# Reading a minibinder interface on precorrin-3B methylase

The starting design is a 66-residue minibinder with two helices and a loop at its N-terminus. Its target is precorrin-3B methylase from Granulicella, or possibly one domain of that enzyme.

Target sequence: MTPTQSIGIGCSSNATPEDILTLIHASIPTIFPATILATINRRAEIARTVAEALGINLLLYPAEVLAKIPSTLTTSQASLAHTGTPSIAEAAALAALGPLAHITLPRQTGHLCTCAVATIPSLESL

Starting design: MKSKEKSKDSISAELLRIWIQYIEAAFEYAAEQAKKDKGQQKQVEQYLRQQYERYIRLLEKLQSKQ

This is the structural model for those sequences.
């Protein structure tokens, strides 16, 4: 199974799976069958519950590894004038798909949580 | 060499090394979780292995051009 879309999430320790699912469903009208969910290791339990509810696979990364994401990838994708550090949601979404991926939905903010979507440009990445 | 915003084939060796690091970090966690939930984590392990091999091969090609 080769994903072509990823959903990156970030959340506080007080967030619930319902907080995250509400944000995802409000923000992402179409979740492709081969979508992968991504976030940091610290959020593994809540992320597993969310991934199970969506019926998709889960990738987890150490936060310090995600912090290495090149600013050119997030800055060029964040042309909507977002200033500051890359979000966990955007970094995880990109990390899950590879260096050819790009952000198609920039960070969205919900209750105690965030999400973002990346896609990979090749439809032949099977 | 500078990446162009229009070129999707312009992957630098430094970008590939960053994503190889991502794959390595994610694989360590996925391998531990496969002991608990074999179905979904095994698919994730297969994906990570395929991407690792792909990026290593691309990195070798880019370095042989240097």
């Amino acid at each position: 199974m080769t994903p072509t879309q990823s959903i990156g999430i970030g959340c506080s320790s007080n967030a619930t799976p319902e907080d995250i699912l509400t944000l995802i469903h409000a923000s992402i009208p179409t979740i492709f069958p081969a979508t992968i969910l991504a976030t940091i290791n610290r959020r593994a339990e809540i992320a597993r519950t969310v991934a199970e509810a969506l019926g998709i696979n889960l990738l987890l990364y150490p936060a310090e590894v995600l912090a290495k994401i090149p600013s050119t990838l997030t800055t060029s994708q964040a042309s909507l004038a977002h200033t500051g550090t890359p979000s966990i949601a955007e970094a995880a979404a990109l990390a899950a798909l590879g260096p050819l991926a790009h952000i198609t939905l920039p960070r969205q903010t919900g209750h105690l949580c965030t999400c973002a979507v990346a896609t990979i440009p090749s439809l032949e990445s099977l | 060499m500078k990446s162009k915003e229009k070129s999707k084939d312009s992957i630098s060796a430094e970008l590939l090394r960053i994503w190889i690091q991502y794959i390595e970090a994610a694989f360590e966690y996925a391998a531990e979780q496969a002991k608990k939930d074999k179905g979904q984590q095994k698919q994730v392990e297969q994906y990570l292995r395929q991407q690792y091999e792909r990026y290593i091969r691309l990195l070798e090609k880019l370095q042989s051009k240097q």

All structures and binding effects described here are computed, and none has been measured.

The binder's first helix lies along the target surface from P70 and A95 to Y61 and L60. Its second helix meets target N57, L59 and A96, while its opening loop rests on target P99 and L100. Mutations always refer to the binder, and each mutant is made from and compared with the template, the best design so far.

## The first helix and its neighbours

Problem: Binder W19 lies against target I69, L73, L94, A95, G98 and P99, with hydrogen bonds to the L94 and A95 backbone. What does W19Y do?

Solution: The mutant ranks far lower and has no reliable pose. Tyrosine's single ring probably cannot reproduce both the broad packing and the hydrogen bonding of tryptophan's indole.

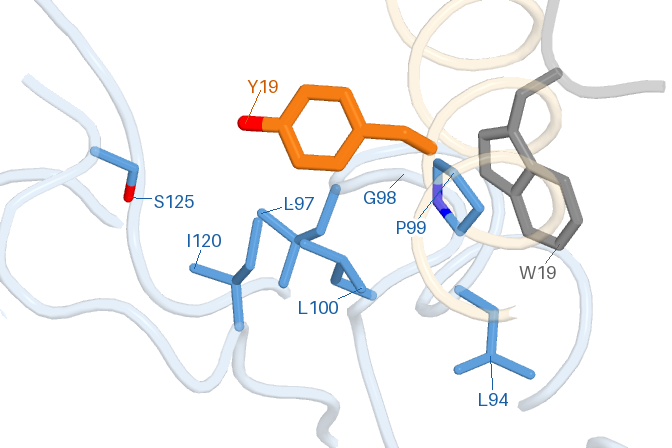
W19Y laid onto the template's pose near target L94, G98 and P99, with the old side chain gray, the new one orange and target residues blue. The close-ups each come from a single predicted structure, whose polar contacts are dashed; some don't hold up in repeat predictions, and the text doesn't count them.

Problem: Binder K8 grazes target L100, and Q50 grazes target T2. Binder Y22 covers target Y61, V65, I69 and A95 and hydrogen-bonds to the I69 backbone. How does K8W/Y22I/Q50S fare?

Solution: It is a predicted gain and becomes the template. W8 settles on target P99, L100 and L126, I22 keeps the tyrosine's packing partners without its hydrogen bond, and S50 makes no lasting contact. The binder shifts, gaining contacts such as I18 with target K68, while its Q43 and V44 leave the target. Added nonpolar packing may help, but no single mutation can be credited.

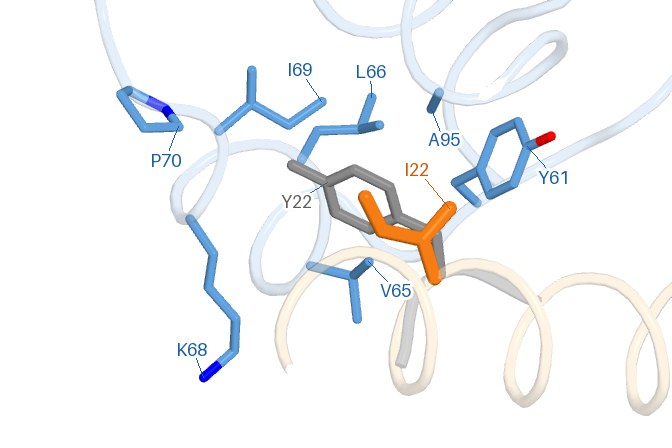
Y22I among target Y61, V65, I69 and A95.

Problem: Binder I22 now sits against target Y61, V65, I69 and A95. What follows from I22Q?

Solution: The modelled interface deteriorates sharply, leaving no dependable pose. Burying a polar amide in this largely hydrophobic patch probably costs hydrogen bonds to water that the target cannot replace.

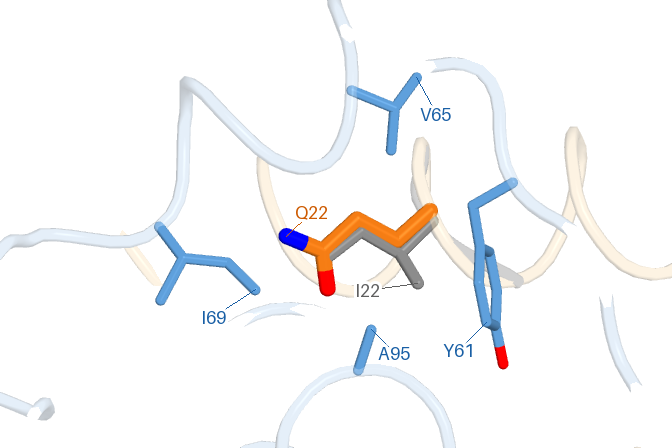
I22Q laid onto the template's pose beside target Y61, V65, I69 and A95.

Problem: Binder I18 rests on target K68 and P70. How does I18Y compare?

Solution: The predicted loss is large, and the binder's placement becomes uncertain. A long, rigid aromatic side chain may not fit where the compact isoleucine does.

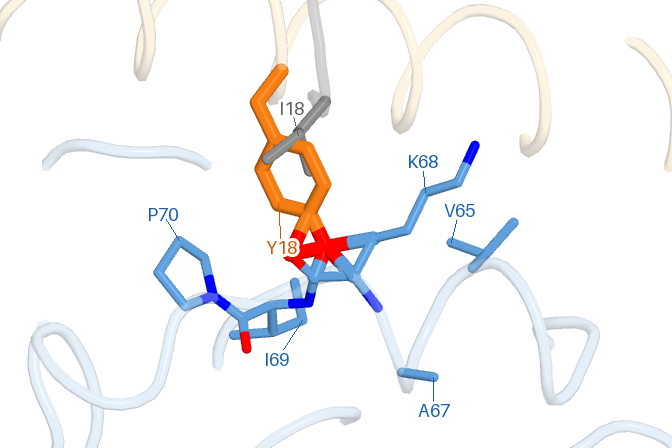
I18Y beside target K68, I69 and P70.

Problem: Binder K4 has no regular partner, W19 fills its site around target L94 and A95, and A26 touches target Y61. What happens with K4F/W19I/A26M?

Solution: This mutant ranks far lower, with no trustworthy pose. Losing the indole is a plausible cause, given W19Y, although the other mutations may contribute.

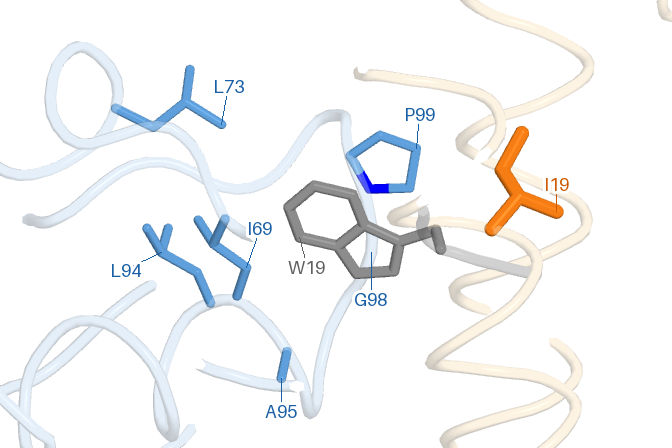
W19I laid onto the template's pose near target I69, L73, L94 and A95.

Problem: Binder W8 contacts target P99, L100 and L126, R57 also reaches L126, and I22 occupies the patch at target Y61 and V65. What is expected of W8V/I22W/R57I?

Solution: A large predicted loss results, and no pose is convincing. Valine offers less surface at position 8, and tryptophan may overfill a site that accepts isoleucine or tyrosine, but these effects cannot be separated.

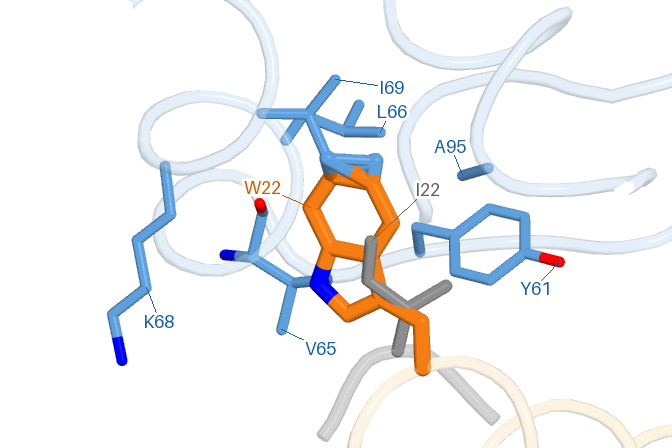
I22W among target Y61, V65, I69 and A95.

## The binder's loops

Problem: Binder K4, in the opening loop, has no stable contact with the target. What does K4G change?

Solution: The ranking is essentially unchanged, and the template stays. G4 also has no partner. Binder W8 loses target L126, which suggests that this contact matters little.

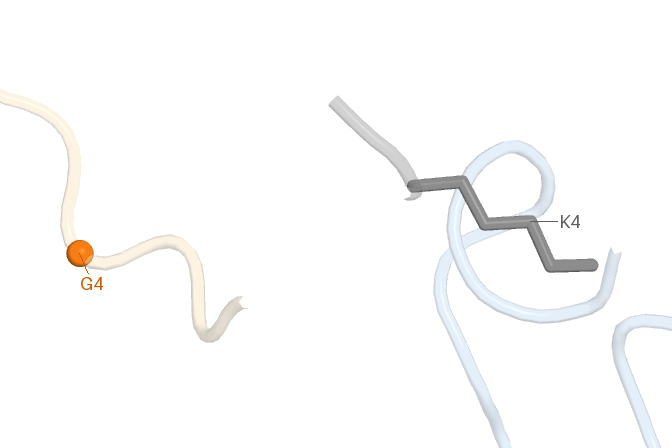
K4G, with the old binder laid onto the new pose and no target residue close enough to draw.

Problem: Binder Q40, in the loop between the helices, just brushes target R48. How does Q40L fare?

Solution: The modelled interface improves, making this the template. L40 only skims target I56 and N57, but the pose shifts: binder V44 regains target N57 and L59, and binder L48 meets L59. Binder Y47 leaves L59, and binder W8 and R57 leave target L126. The benefit may come from reseating the second helix more than from the leucine's own contacts.

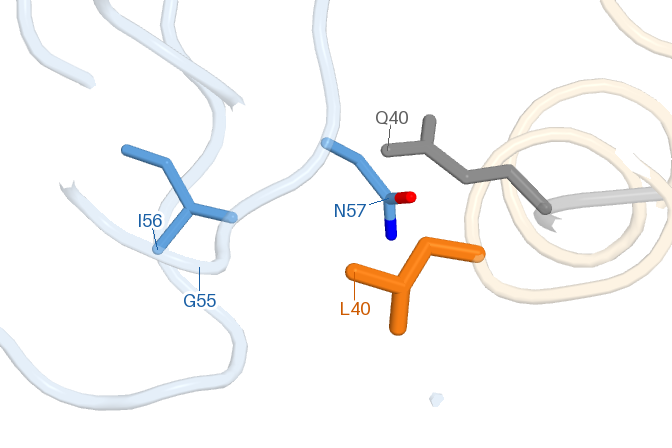
Q40L near target G55, I56 and N57, with the old binder laid onto the new pose.

## Along the first helix toward target R48

Problem: Binder W19 still hydrogen-bonds to the target's A95 backbone within its hydrophobic site, while I23 and R57 have no lasting contacts. What does W19Y/I23F/R57K do?

Solution: It ranks lower. In a shifted pose, Y19 keeps target A95, G98 and P99 but loses I69, L73, L94 and the hydrogen bond. F23 reaches target G98, and K57 has no partner. The added ring apparently does not make up for the missing indole.

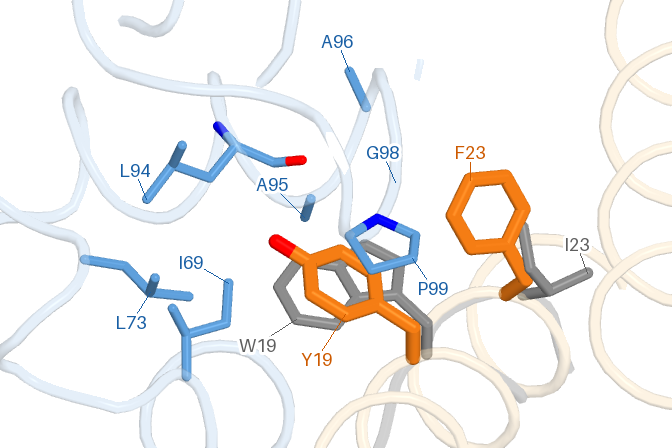
W19Y and I23F near target L94, A95, G98 and P99.

Problem: Binder A26 lies against target Y61. What is the effect of A26F?

Solution: The result is a predicted loss. F26 packs against target L59 instead of Y61, suggesting that the ring is too large for the spot where alanine fits.

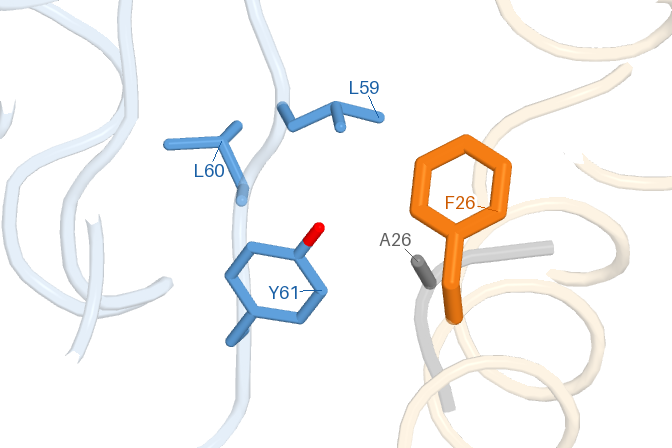
A26F beside target L59, L60 and Y61.

Problem: Binder I22 covers its hydrophobic patch, Y29 touches target L60 and hydrogen-bonds to target N41, and R54 has no steady partner. How does I22E/Y29F/R54K compare?

Solution: The modelled interface deteriorates greatly, and the pose is unresolved. A buried charge at position 22 is a likely cause, in keeping with I22Q, though removing the Y29 hydroxyl could also matter.

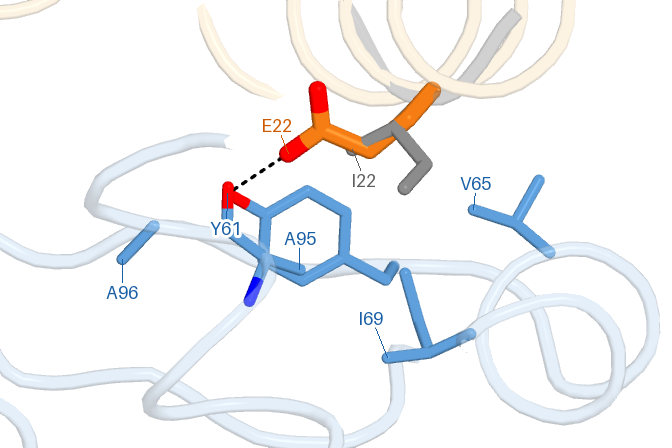
I22E among target Y61, V65, I69 and A95.

Problem: Binder Q33 makes only glancing contact with target R48 and L60. What comes of Q33D?

Solution: This mutant ranks higher and is the next template. D33 forms a salt bridge with target R48. Pairing opposite charges probably turns a loose encounter into a useful one.

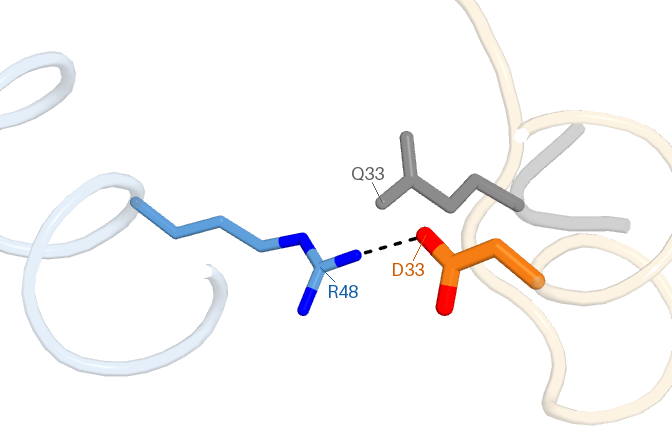
Q33D beside target R48, with the old binder laid onto the new pose.

## The A95 region and the edges of the interface

Problem: In this template, binder W19 still spans target I69, L73, L94, A95, G98 and P99 and bonds to the A95 backbone. What does W19Y alone do here?

Solution: It gives a predicted loss. Y19 retains only target G98 and P99, without the hydrogen bond. Binder L15 gains target P99, while I18 loses target P70. Tyrosine seems unable to fill the site even when the complex holds together.

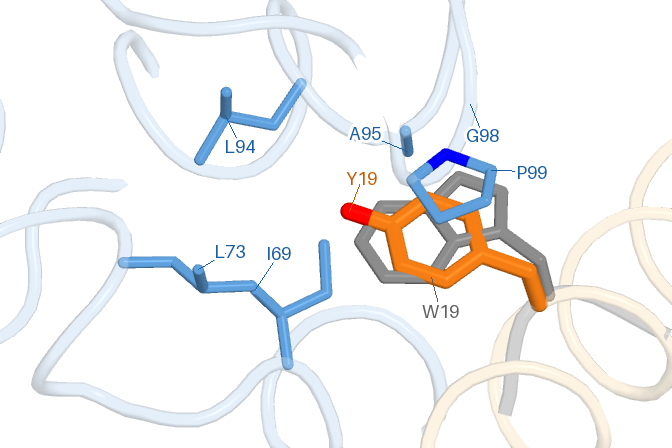
W19Y among target I69, L73, L94, A95, G98 and P99.

Problem: Binder Q43, on the second helix, lightly touches target M1 and N57. How does Q43R fare?

Solution: The mutant ranks lower. R43 merely grazes target N57, a change in contacts too small to explain the outcome.

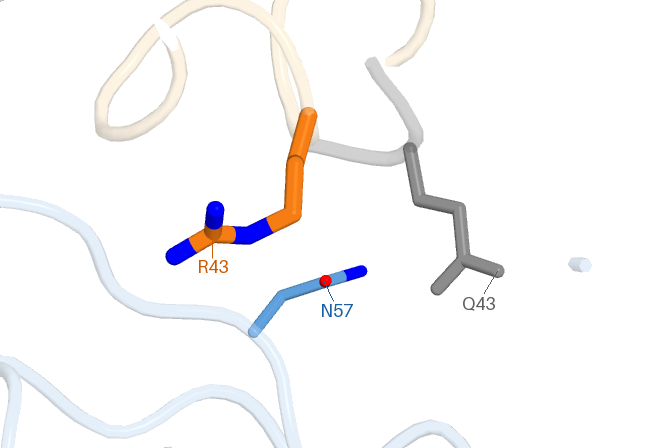
Q43R near target N57, with the old binder laid onto the new pose.

Problem: Binder S3, near the N-terminus, has no consistent target contact. What follows from S3E?

Solution: The prediction is a loss. E3 has no steady partner either, so the contacts offer no reason.

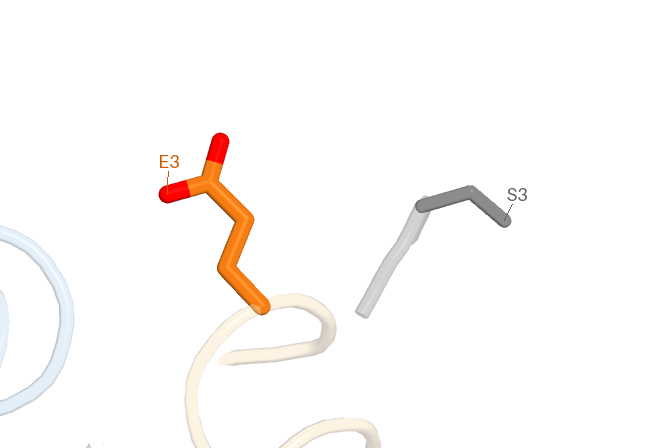
S3E, with the old binder laid onto the new pose and no target residue near enough to show.

Problem: Binder W8 rests on target P99 and L100, I18 on target K68 and P70, and W19 in its site at target A95. What happens with W8I/I18L/W19Y?

Solution: The mutant ranks far lower. I8 only brushes target L100 and L126, L18 keeps just target K68, and Y19 just target G98 and P99. Binder L15 moves from target P70 to P99. Thinner packing at several neighbouring sites probably adds up.

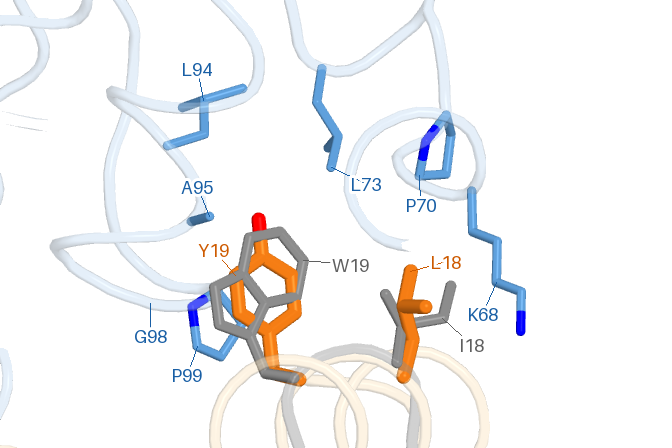
W19Y and I18L near target K68, P70, G98 and P99.

Problem: Binder I11 contacts target P99 and L100, W19 has its usual packing and backbone bond, and Q63 has no stable partner. How does I11V/W19Y/Q63K compare?

Solution: The modelled interface deteriorates. V11 loses target L100, Y19 keeps only target A95, G98 and P99, and K63 has no partner. Binder L15 gains target P99, and binder K36 approaches the like-charged target R48. W19Y is a likely contributor, since it also lowers the ranking alone.

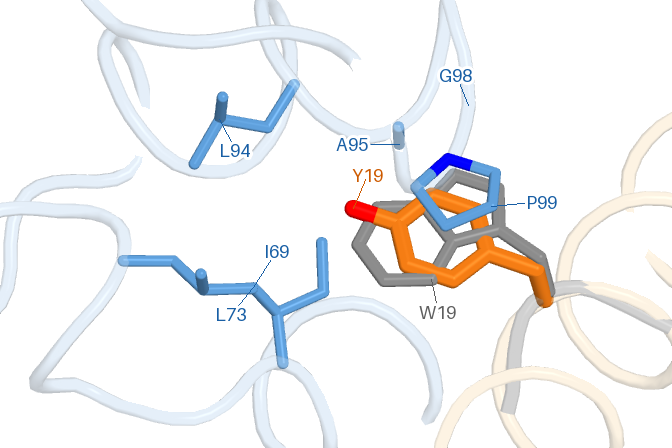
W19Y beside target L94, A95, G98 and P99.

Problem: Binder I11 lies on target P99 and L100, whereas R17 and R57 make no lasting contacts. What does I11V/R17K/R57K do?

Solution: These conservative mutations bring a predicted loss. V11 keeps both partners, and neither lysine finds one. The contacts do not explain the result or identify the mutation responsible.

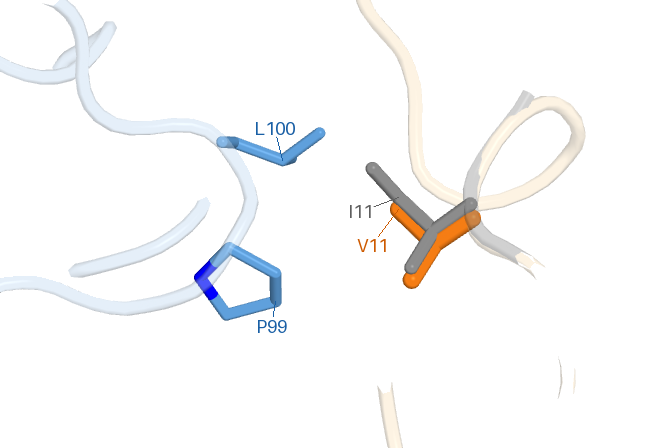
I11V against target P99 and L100.

## What the target wants from a binder

The best design carries K8W/Y22I/Q33D/Q40L/Q50S. It ranks far higher than the start, and its interface is predicted with confidence.

Final design: MKSKEKSWDSISAELLRIWIQIIEAAFEYAAEDAKKDKGLQKQVEQYLRSQYERYIRLLEKLQSKQ

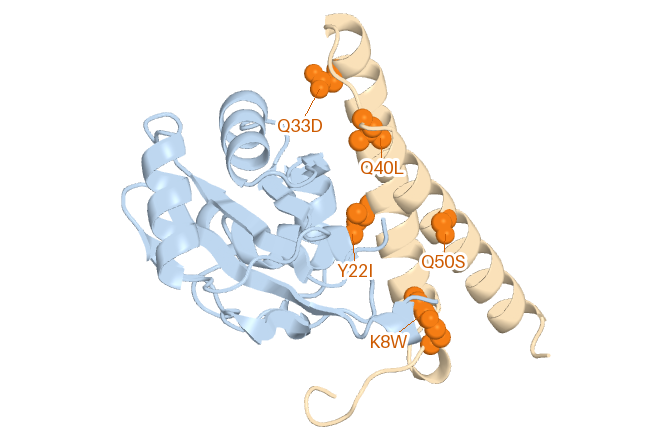
The whole final complex, with the target pale blue, the binder pale orange and side chains that differ from the start as orange spheres.

The predictions favor a hydrophobic core on the binder's first helix. Position 19 is best served by tryptophan, which spans the target surface from I69 to P99 and hydrogen-bonds to the A95 backbone. Position 22 suits a nonpolar side chain such as isoleucine against target Y61, V65, I69 and A95. Compact I18 beside target K68 and P70, and small A26 against target Y61, complete this face.

Around the core, the favored design places W8 and I11 on target P99 and L100, though neither is tested alone. An aspartate at binder position 33 pairs with target R48. Leucine at position 40 accompanies a pose in which binder V44 and L48 rest on target L59.

The models argue against smaller replacements for W19, polar or charged side chains at position 22, and aromatic bulk at positions 18 and 26. Positions with little or no contact also need care, since S3E and Q43R each bring a predicted loss.